The site on this bacterial rubrerythrin diiron-binding domain-containing protein poses a problem of mixed chemistry. Its largely helical surface sets acidic side chains beside nonpolar patches, with basic residues at one edge, so a binder has to cover hydrocarbon without stranding a charge. The binder here is a nanobody, numbered sequentially along its chain rather than by an antibody convention. All structures and binding effects described are predicted by computation, and none has been measured.

Target sequence: MKLCTASETISFIRGLEEKAAAFYESLAGRFPAKKDIFLGFANENVKYVKQVRMAYQSVITDAIEGCFAFDLNPDDFAFETDLPPDASLAQAAAKALEVEDAILSCYSKGAEQSGALLADVPRNFKMIVKKRQNRLEVLRSMK

Starting nanobody: QVQLQESGGGLVQPGGSLRLSCAASGTSFFSGAAGWYRQAPGKERELVASIFEYVGPLYAESVEGRFTISRDNVKNTLYLQMNSLKPEDTAMYYCRDRSPSSWGQGTQVTVSS

The predicted pose of the binder on its target:
């Protein structure tokens, strides 16, 4: 099933962010030496959800709820968070990079597809893509 | 449905090179992370290399500088160039495409003199 309304797409993105936040919370418990880093990432996900919701609420009207704002396939952005019980920090970080790659792709494609009727939404998606990239090198450096 | 097929494995002397390929049928490697894993007998499967859309590739410490992951989206093919091969690189090599979360059947790489 494709996501075509703004409401459907923003609900989907919230789900991705919440799933990733839960994953980071589990990593914080599993790797205490990196606890503050992983909890920091989870908290940033909460902030991104709020930012997206606020941008959407600034443009929501009855007409916009019926428009063809998006054409996204949820399967293109699906990710797994499963890790072996004895996974190393490096293995956990590699999984986190897969998660981040999927979420960034979703925001980037959403920004490309959203039109003028969604006003601040594509700009906010692009800002999140920029800000979120800092965690990628942090994750890539974990050994 | 997506099917992944590895090829390019074989027997090679230490110091030699091999290039592994992983062909996808059905869908493309669209917007997904992809990677190569290996499993030696009696050992757990381990990540060898990953390729991403938004960050540079990731390599296991044991292969950094010797292996290069790449992808050709037109051919829907993932590659692993393996140079300066060592006996400890002997393993079954698997490719993986995150979307739709599938594994290939594997190709054997054996490095011995």
């Amino acid at each position: 099933m494709k996501l075509c309304t703004a409401s459907e797409t923003i609900s989907f993105i919230r789900g991705l962010e919440e799933k990733a936040a839960a994953f980071y919370e589990s990593l914080a418990g599993r790797f205490p030496a990196k606890k503050d880093i992983f909890l920091g990432f989870a908290n940033e996900n909460v902030k991104y959800v709020k930012q997206v919701r606020m941008a959407y609420q600034s443009v929501i009207t009855d007409a916009i709820e019926g428009c063809f704002a998006f054409d996204l396939n949820p399967d293109d952005f699906a990710f797994e968070t499963d890790l072996p019980p004895d996974a190393s920090l490096a293995q956990a970080a590699a999984k986190a990079l897969e998660v981040e790659d999927a979420i960034l792709s979703c925001y980037s494609k959403g920004a490309e597809q959203s039109g003028a009727l969604l006003a601040d939404v594509p700009r906010n998606f692009k800002m999140i893509v920029k800000k979120r990239q800092n965690r990628l090198e942090v994750l890539r450096s974990m050994k | 449905q997506v099917q992944l097929q590895e090829s390019g494995g074989g027997l090679v002397q230490p110091g030699g090179s091999l290039r592994l390929s992983c062909a996808a049928s059905g869908t493309s490697f669209f917007s997904g992370a992809a990677g190569w894993y290996r499993q030696a007998p009696g050992k757990e499967r381990e990540l060898v290399a990953s390729i991403f859309e938004y960050v540079g590739p990731l390599y296991a410490e044991s292969v950094e500088g010797r292996f290069t992951i790449s992808r050709d989206n037109v051919k829907n093919t993932l590659y692993l160039q393996m140079n300066s091969l060592k006996p400890e690189d002997t393993a079954m090599y698997y490719c993986r495409d995150r979307s739709p979360s599938s594994w290939g059947q594997g190709t054997q790489v054996t490095v011995s003199s």

At the outset, the binder's CDR2 supplies much of the interface. Its Phe52 rests on target Leu97, Glu98 and Asp101, its Tyr54 on Asp101, Leu104 and Ser105, and its Val55 on Leu136 and Arg140. Binder Glu53 lies near the like charge of target Asp101, while Arg98 in CDR3 touches target Ala102.

## Step 1: the CDR2 aromatics

With p.Phe52Leu/p.Tyr54Arg, predicted affinity rises over the starting design. Binder Leu52 keeps the phenylalanine's contacts with target Glu98 and Asp101 but lets go of Leu97. Arg54 retains the backbone hydrogen bond to Asp101 and the packing on Leu104, while the tyrosine's hydrogen bond to Ser108 disappears.

The pose shifts: binder Val55 gains a backbone hydrogen bond to Asp101, and Gly56 and Pro57 lose theirs to target Arg140. Smaller or more flexible side chains may let the loop settle better, and a positive charge may suit the acidic surroundings, but neither substitution is tested alone. This variant becomes the current lead.

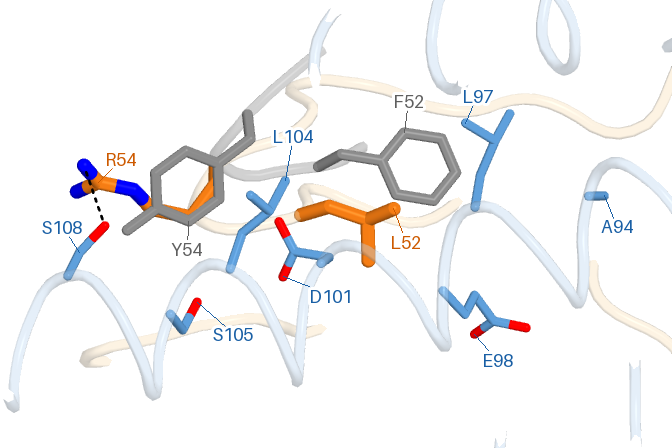
Binder p.Phe52Leu/p.Tyr54Arg near target Leu97, Glu98, Asp101 and Leu104, with old side chains in gray, new ones in orange and target residues in blue. The close-ups each come from a single predicted structure, whose polar contacts are dashed; a bond that most other predictions lack is treated as absent in the text.

## Step 2: charges across the three CDRs

The variant p.Ala33Glu/p.Glu53Lys/p.Tyr59Leu/p.Arg98Asn comes out far behind in the prediction, with no dependable pose. In the current lead, binder Arg98 forms a salt bridge with target Asp101 and a hydrogen bond to Ser105. Short, neutral asparagine cannot supply that charge pairing, and Glu33 adds an acid where alanine grazes Asp101. Either could hurt, as could the changes at 53 and 59.

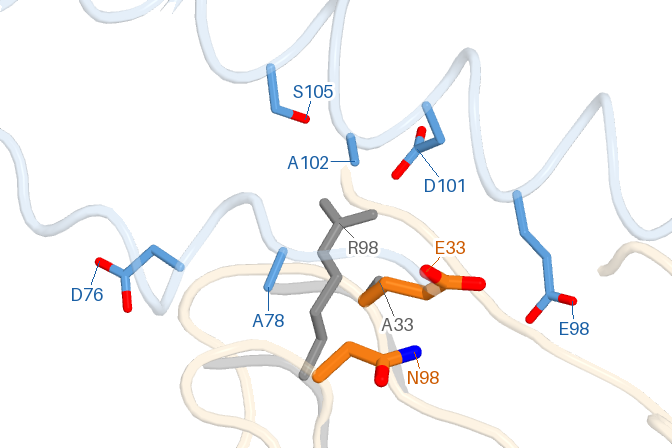
Binder p.Ala33Glu and p.Arg98Asn, laid onto the earlier pose, near target Asp76, Glu98, Asp101 and Ser105.

## Step 3: a proline and basic side chains

Predicted affinity falls steeply with p.Arg54Pro/p.Tyr59Lys/p.Arg98Lys/p.Ser99Arg, and the complex cannot be modelled with confidence. Proline has no backbone NH, so it probably cannot maintain the bond from binder position 54 to target Asp101. Lys59 also puts a positive charge where tyrosine meets target Lys143. The shares of these and the CDR3 changes cannot be separated.

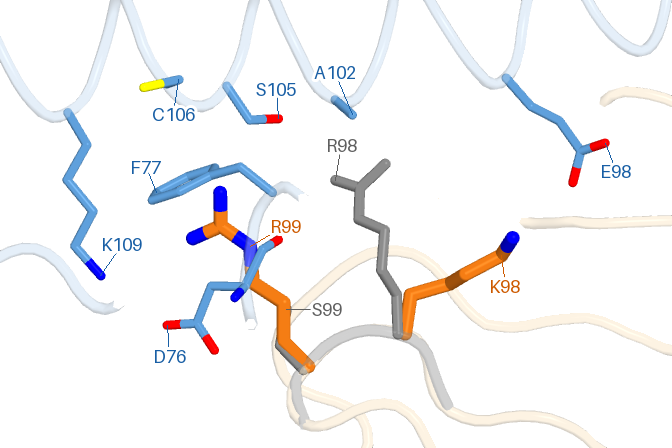
Binder p.Arg98Lys and p.Ser99Arg, laid onto the earlier pose, near target Asp76, Phe77, Glu98 and Ala102.

## Step 4: polar residues at the center

In silico, p.Leu52Glu/p.Arg54Thr/p.Val55Gln/p.Arg98Thr underperforms badly and yields no reliable placement. Binder Glu52 would face the acids Glu98 and Asp101, which leucine covers in the current lead. Gln55 would bring a polar amide to the patch formed by target Leu97 and Leu136. Both look unfavorable, and the threonines remove two arginines from an acidic site as well.

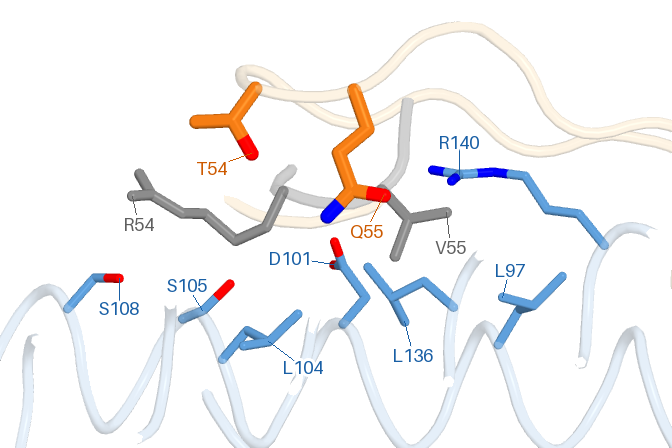
Binder p.Arg54Thr and p.Val55Gln, laid onto the earlier pose, near target Leu97, Asp101, Leu104 and Leu136.

## Step 5: CDR2 and position 99

By the score, p.Leu52Arg/p.Arg54Thr/p.Leu58Tyr/p.Ser99Lys is far inferior, and its pose is unresolved. Arginine at binder position 52 might seem a good match for target Glu98 and Asp101, but it is much longer than the leucine it replaces. Tyr58 likewise adds bulk where leucine fits against target Ala94, Leu97 and Lys143. Crowding is a possible cause, though unconfirmed without a pose.

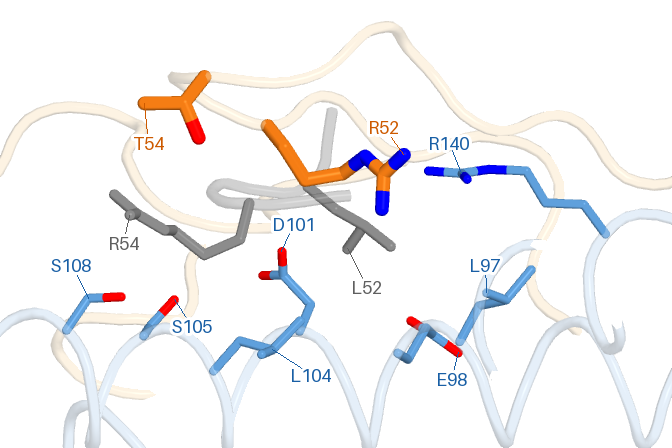
Binder p.Leu52Arg and p.Arg54Thr, laid onto the earlier pose, near target Glu98, Asp101, Leu104 and Ser105.

## Step 6: CDR1

The pair p.Phe29Thr/p.Gly32Asn leaves predicted affinity about level. Binder position 29 has no persistent target contact with either side chain. Asn32 just brushes target Asp76, which glycine does not reach, and binder Ser99 gains a hydrogen bond to the same aspartate. These peripheral gains bring no clear benefit, so the current lead stands.

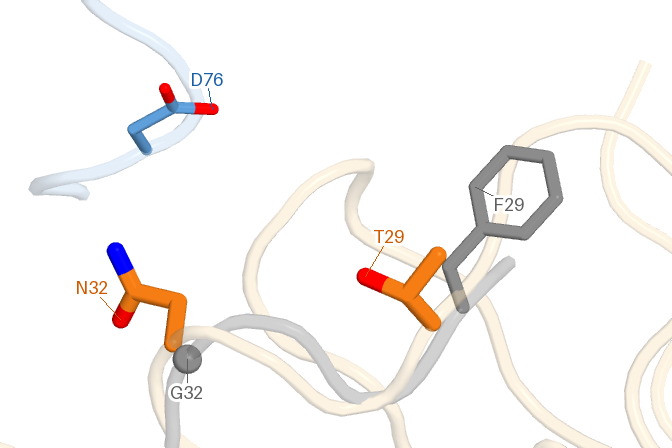
Binder p.Phe29Thr/p.Gly32Asn with target Asp76.

## Step 7: valines and a leucine

The modelled interface deteriorates sharply under p.Leu52Val/p.Leu58Val/p.Tyr59Val/p.Ser99Leu, leaving no trustworthy pose. The binder's two original leucines cover a stretch that includes target Ala94, Leu97 and Glu98, and the shorter valines may leave gaps there. Leu99 also replaces a hydroxyl beside target Asp76 with hydrocarbon. Nonpolar character alone seems insufficient to preserve the fit.

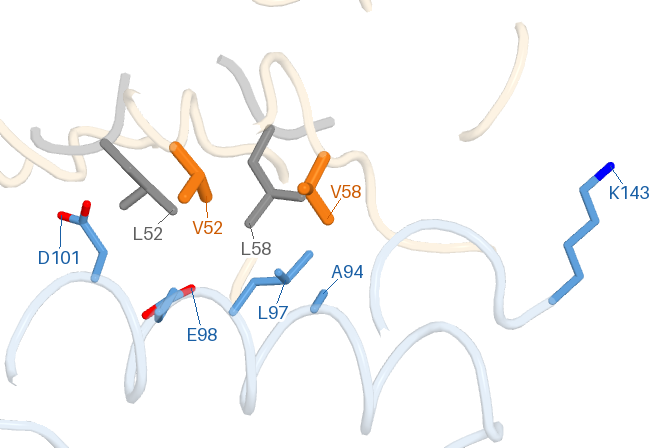
Binder p.Leu52Val and p.Leu58Val near target Ala94, Leu97, Glu98, Asp101 and Lys143.

## Step 8: CDR1 with CDR2

Combining p.Phe29Thr/p.Gly32Asn/p.Glu53Pro/p.Pro57Ile gives a design that comes out ahead in the prediction. Binder Pro53 packs against target Asp101, giving up glutamate's backbone hydrogen bond to that residue and its bond to Ser105. Asn32 now hydrogen-bonds to the backbone of target Asp76, and Ser99 again bonds to that residue. Positions 29 and 57 have no lasting contact before or after.

Since the CDR1 pair is neutral in step 6, the gain appears to need at least one of the CDR2 changes. Proline may help by removing a negative charge near Asp101 and stiffening the loop. All four substitutions pass into the current lead.

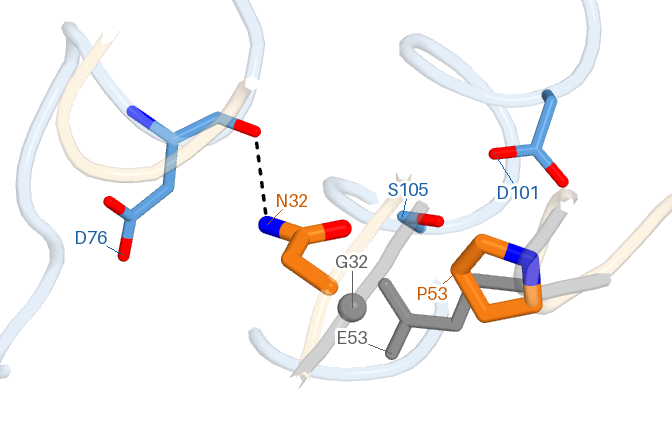
Binder p.Gly32Asn and p.Glu53Pro near target Asp76, Asp101 and Ser105.

## Step 9: CDR2 with CDR3

The set p.Ser50Gly/p.Val55Met/p.Arg98Lys/p.Ser99Arg is markedly inferior by the score. Binder Gly50 loses serine's faint contact with target Glu98. Met55 extends to target Glu100 but lacks valine's backbone hydrogen bond to Arg140. Lys98 bonds to the backbone of target Ala78, abandoning arginine's contacts with Asp76, Asp101, Ala102 and Ser105.

New salt bridges join binder Arg99 to target Asp76 and binder Arg96 to target Glu80. Charge pairs at the margin apparently cannot make up for what is lost at the center.

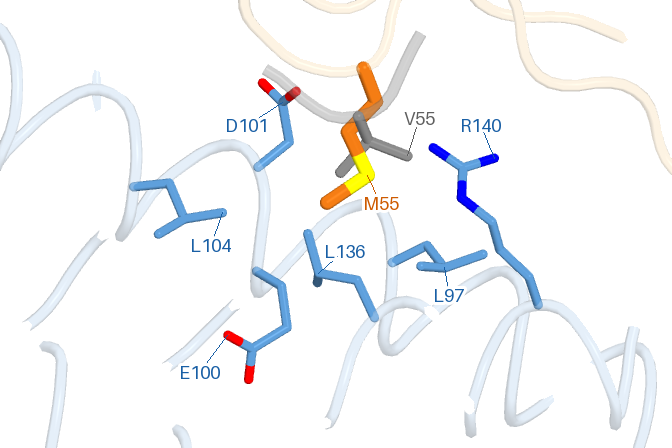
Binder p.Val55Met among target Leu97, Glu100, Asp101, Leu136 and Arg140.

## Step 10: positions 28 and 100

The design with p.Ser28Ile/p.Pro100Leu outperforms the current lead in silico and replaces it. Neither binder position contacts the target consistently, before or after. Nearby, binder Arg98 gains packing on target Phe77 and Asp101 while losing hydrogen bonds to Ser105 and the Asp76 backbone. Removing the proline may let CDR3 reseat, but the contacts do not clearly explain the gain.

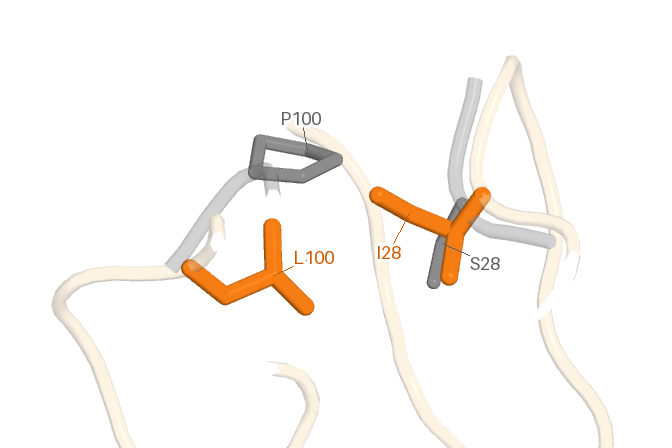
Binder p.Ser28Ile/p.Pro100Leu, with the old binder laid onto the new pose and no target residue close enough to draw.

## Step 11: two serines

For p.Ser50Ala/p.Ser99Ile, predicted affinity falls. Binder Ala50 no longer grazes target Glu98, and Ile99 trades serine's hydrogen bond to Asp76 for glancing contact with Asp75 and Asp76. Binder Arg98 also stops packing against Asp101. A hydroxyl probably suits these aspartates better than a branched hydrocarbon, although position 50 may contribute too.

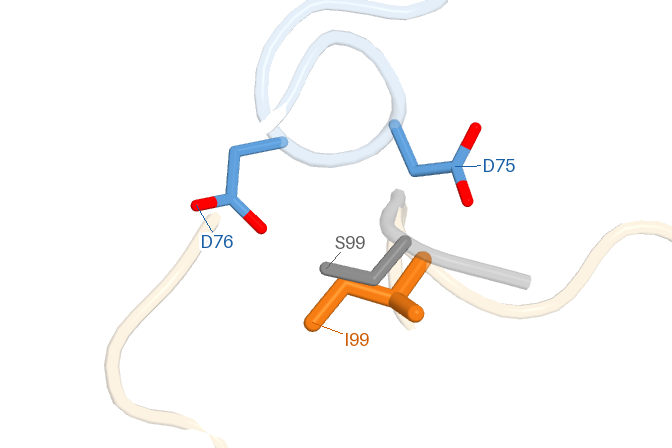
Binder p.Ser99Ile beside target Asp75 and Asp76.

## Step 12: leucine and lysine in CDR2

The prediction puts p.Arg54Leu/p.Leu58Lys well behind the current lead. Binder Leu54 reproduces arginine's backbone bond to target Asp101 and its packing on Leu104 and Ser105. Lys58, however, keeps only Leu97, losing Ala94 and Lys143, and neighboring Tyr59 loses its backbone bond to Lys143. Repulsion between binder Lys58 and target Lys143 is a plausible cause, though the charge removed at 54 may also matter.

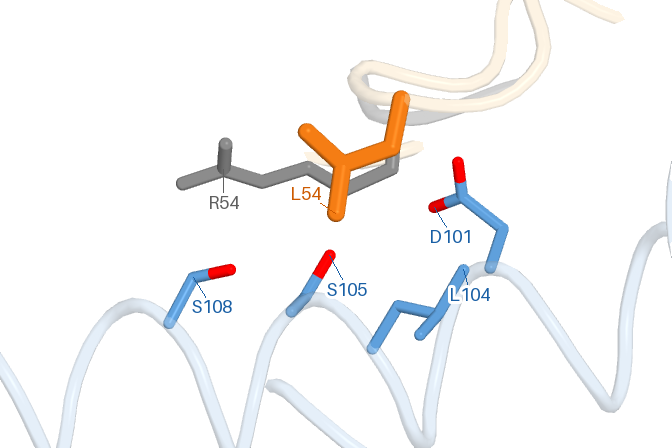
Binder p.Arg54Leu near target Asp101, Leu104, Ser105 and Ser108.

## Step 13: positions 32 and 98

With p.Asn32Leu/p.Arg98His, the modelled interface deteriorates greatly. The nanobody adopts a different pose, with its Leu32 on target Ala94 and its His98 on Ala94, Leu97 and Arg140. Gone are asparagine's bond to the Asp76 backbone and arginine's salt bridge with Asp101. Histidine is shorter and mostly neutral, and leucine's side chain cannot hydrogen-bond, so the pair may remove polar contacts that orient the binder.

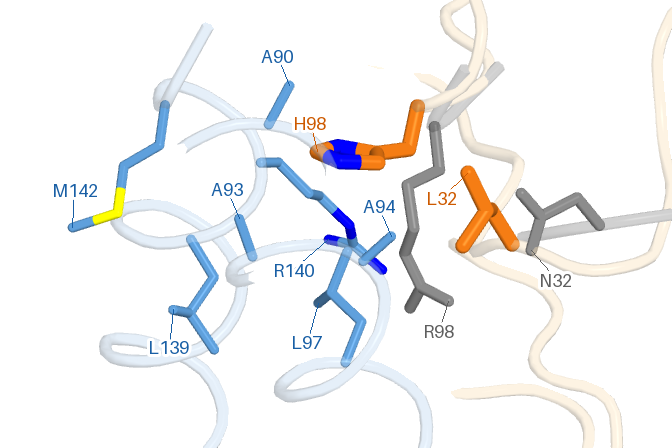
Binder p.Asn32Leu/p.Arg98His, with the old binder laid onto the new pose, near target Ala94, Leu97 and Arg140.

## Step 14: positions 52, 54, 98 and 99

A large drop in predicted affinity follows p.Leu52Phe/p.Arg54Glu/p.Arg98Lys/p.Ser99Ala, and no convincing pose emerges. Binder Glu54 would place an acid next to target Asp101, while Ala99 lacks the hydroxyl that bonds to Asp76. Arg98 is again replaced. Phe52 is compatible with the starting pose, so the other changes are likelier suspects.

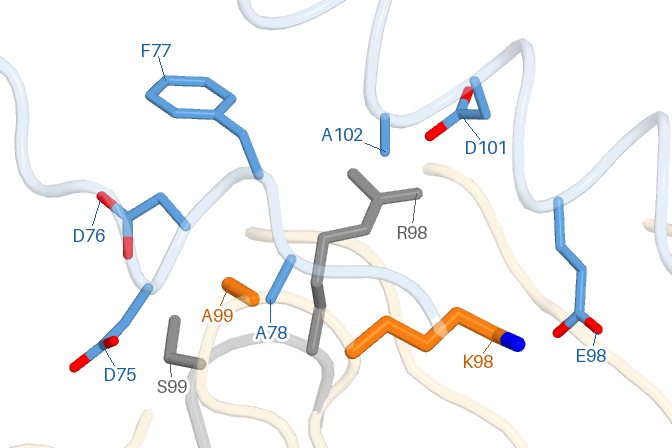
Binder p.Arg98Lys and p.Ser99Ala, laid onto the earlier pose, near target Asp76, Phe77, Asp101 and Ala102.

## Step 15: histidine and isoleucine in CDR2

In silico, p.Arg54His/p.Leu58Ile roughly ties with the current lead and is not carried forward. Binder His54 keeps the backbone bond to target Asp101 and the packing on Leu104 and Ser105, adding a hydrogen bond to Ser105. Ile58 covers Ala94, Leu97 and Lys143 just as leucine does. This suggests that position 54 need not be charged, and it strengthens the case against Lys58 in step 12.

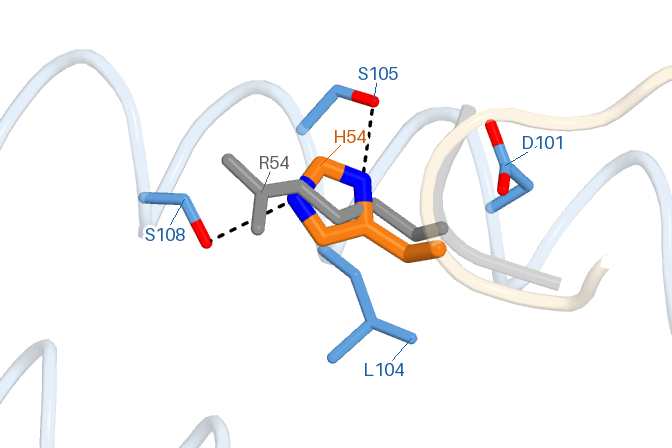
Binder p.Arg54His near target Asp101, Leu104, Ser105 and Ser108.

## Step 16: positions 55 and 98

The variant p.Val55Leu/p.Arg98Ser underperforms by a wide margin in silico. Binder Leu55 preserves valine's packing and its backbone bonds to target Asp101 and Arg140. Ser98 only skims target Asp75, Asp76 and Ala78, losing the Asp101 salt bridge and the packing on Phe77 and Ala102. Binder Pro53 also loses contact with Asp101. The pattern points to the missing arginine, although that substitution is not isolated.

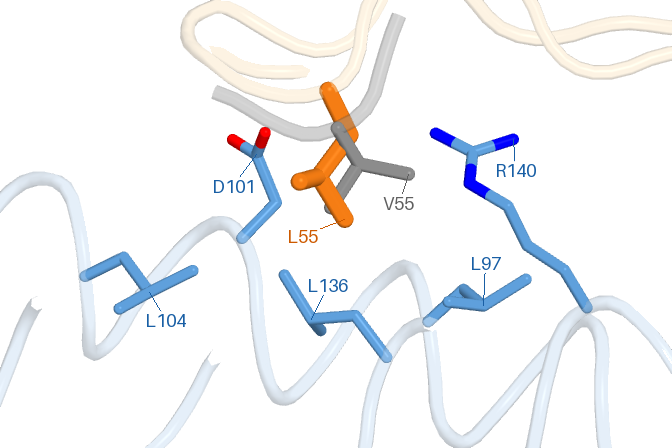
Binder p.Val55Leu among target Leu97, Asp101, Leu136 and Arg140.

## Step 17: positions 59 and 98

Predicted affinity falls a long way with p.Tyr59Thr/p.Arg98Lys. Binder Thr59 keeps the backbone bond to target Lys143. Lys98 still lies against Asp76 and Phe77, but it bonds to the Ala78 backbone, as in step 9, and leaves Asp101 and Ala102. Binder Asn32 also loses its bond to the Asp76 backbone. Positive charge alone seems inadequate at 98, where arginine's longer reach and flat guanidinium group may be what engages Asp101.

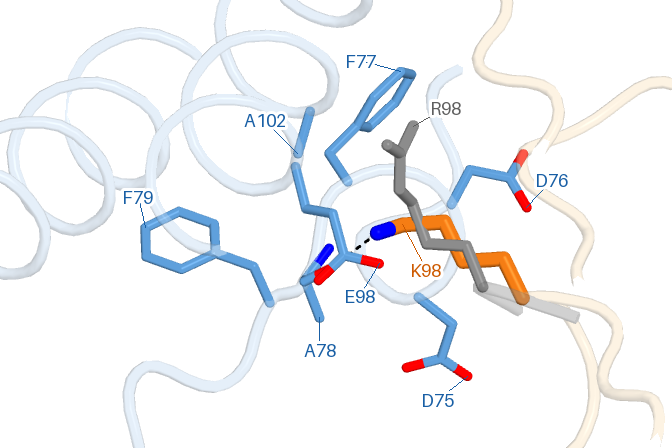
Binder p.Arg98Lys near target Asp76, Phe77, Ala78 and Ala102.

## What the predictions favor

The best design overall comes from step 10. It is far superior to the starting nanobody by the score and has a confidently modelled interface. It carries p.Ser28Ile/p.Phe29Thr/p.Gly32Asn/p.Phe52Leu/p.Glu53Pro/p.Tyr54Arg/p.Pro57Ile/p.Pro100Leu.

Final nanobody: QVQLQESGGGLVQPGGSLRLSCAASGTITFSNAAGWYRQAPGKERELVASILPRVGILYAESVEGRFTISRDNVKNTLYLQMNSLKPEDTAMYYCRDRSLSSWGQGTQVTVSS

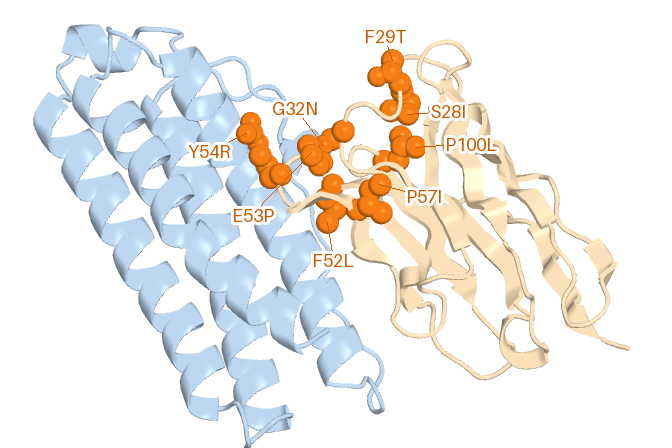
The whole final complex, with the target in pale blue, the binder in pale orange and side chains that differ from the start as orange spheres.

Target Asp101 is the hub of the modelled interface. It accepts backbone hydrogen bonds from binder residues 54 and 55, supports Leu52 and Pro53, and pairs with Arg98. The predictions favor keeping that arginine: every variant that replaces it does far worse, lysine included, though always alongside other changes.

On the nonpolar patches, they favor medium-sized aliphatic side chains: leucine at binder position 52, valine at 55 against target Leu97 and Leu136, and leucine or isoleucine at 58 against Ala94 and Leu97. Position 54 accommodates arginine or histidine over Leu104 and Ser105. Small polar residues, Asn32 and Ser99, suit target Asp76. The framework contributes too, with binder Tyr37 and Leu47 on target Glu98, Glu46 bonded to Gln91, and Glu64 paired with Lys143.

The predictions argue against acids facing target Glu98 and Asp101, proline at binder position 54, lysine at 58 and bulky replacements for Ser99. Because these warnings come from combined substitutions, they remain inferences. Above all, the modelled site favors intact packing and hydrogen bonding around Asp101 over extra salt bridges at its rim.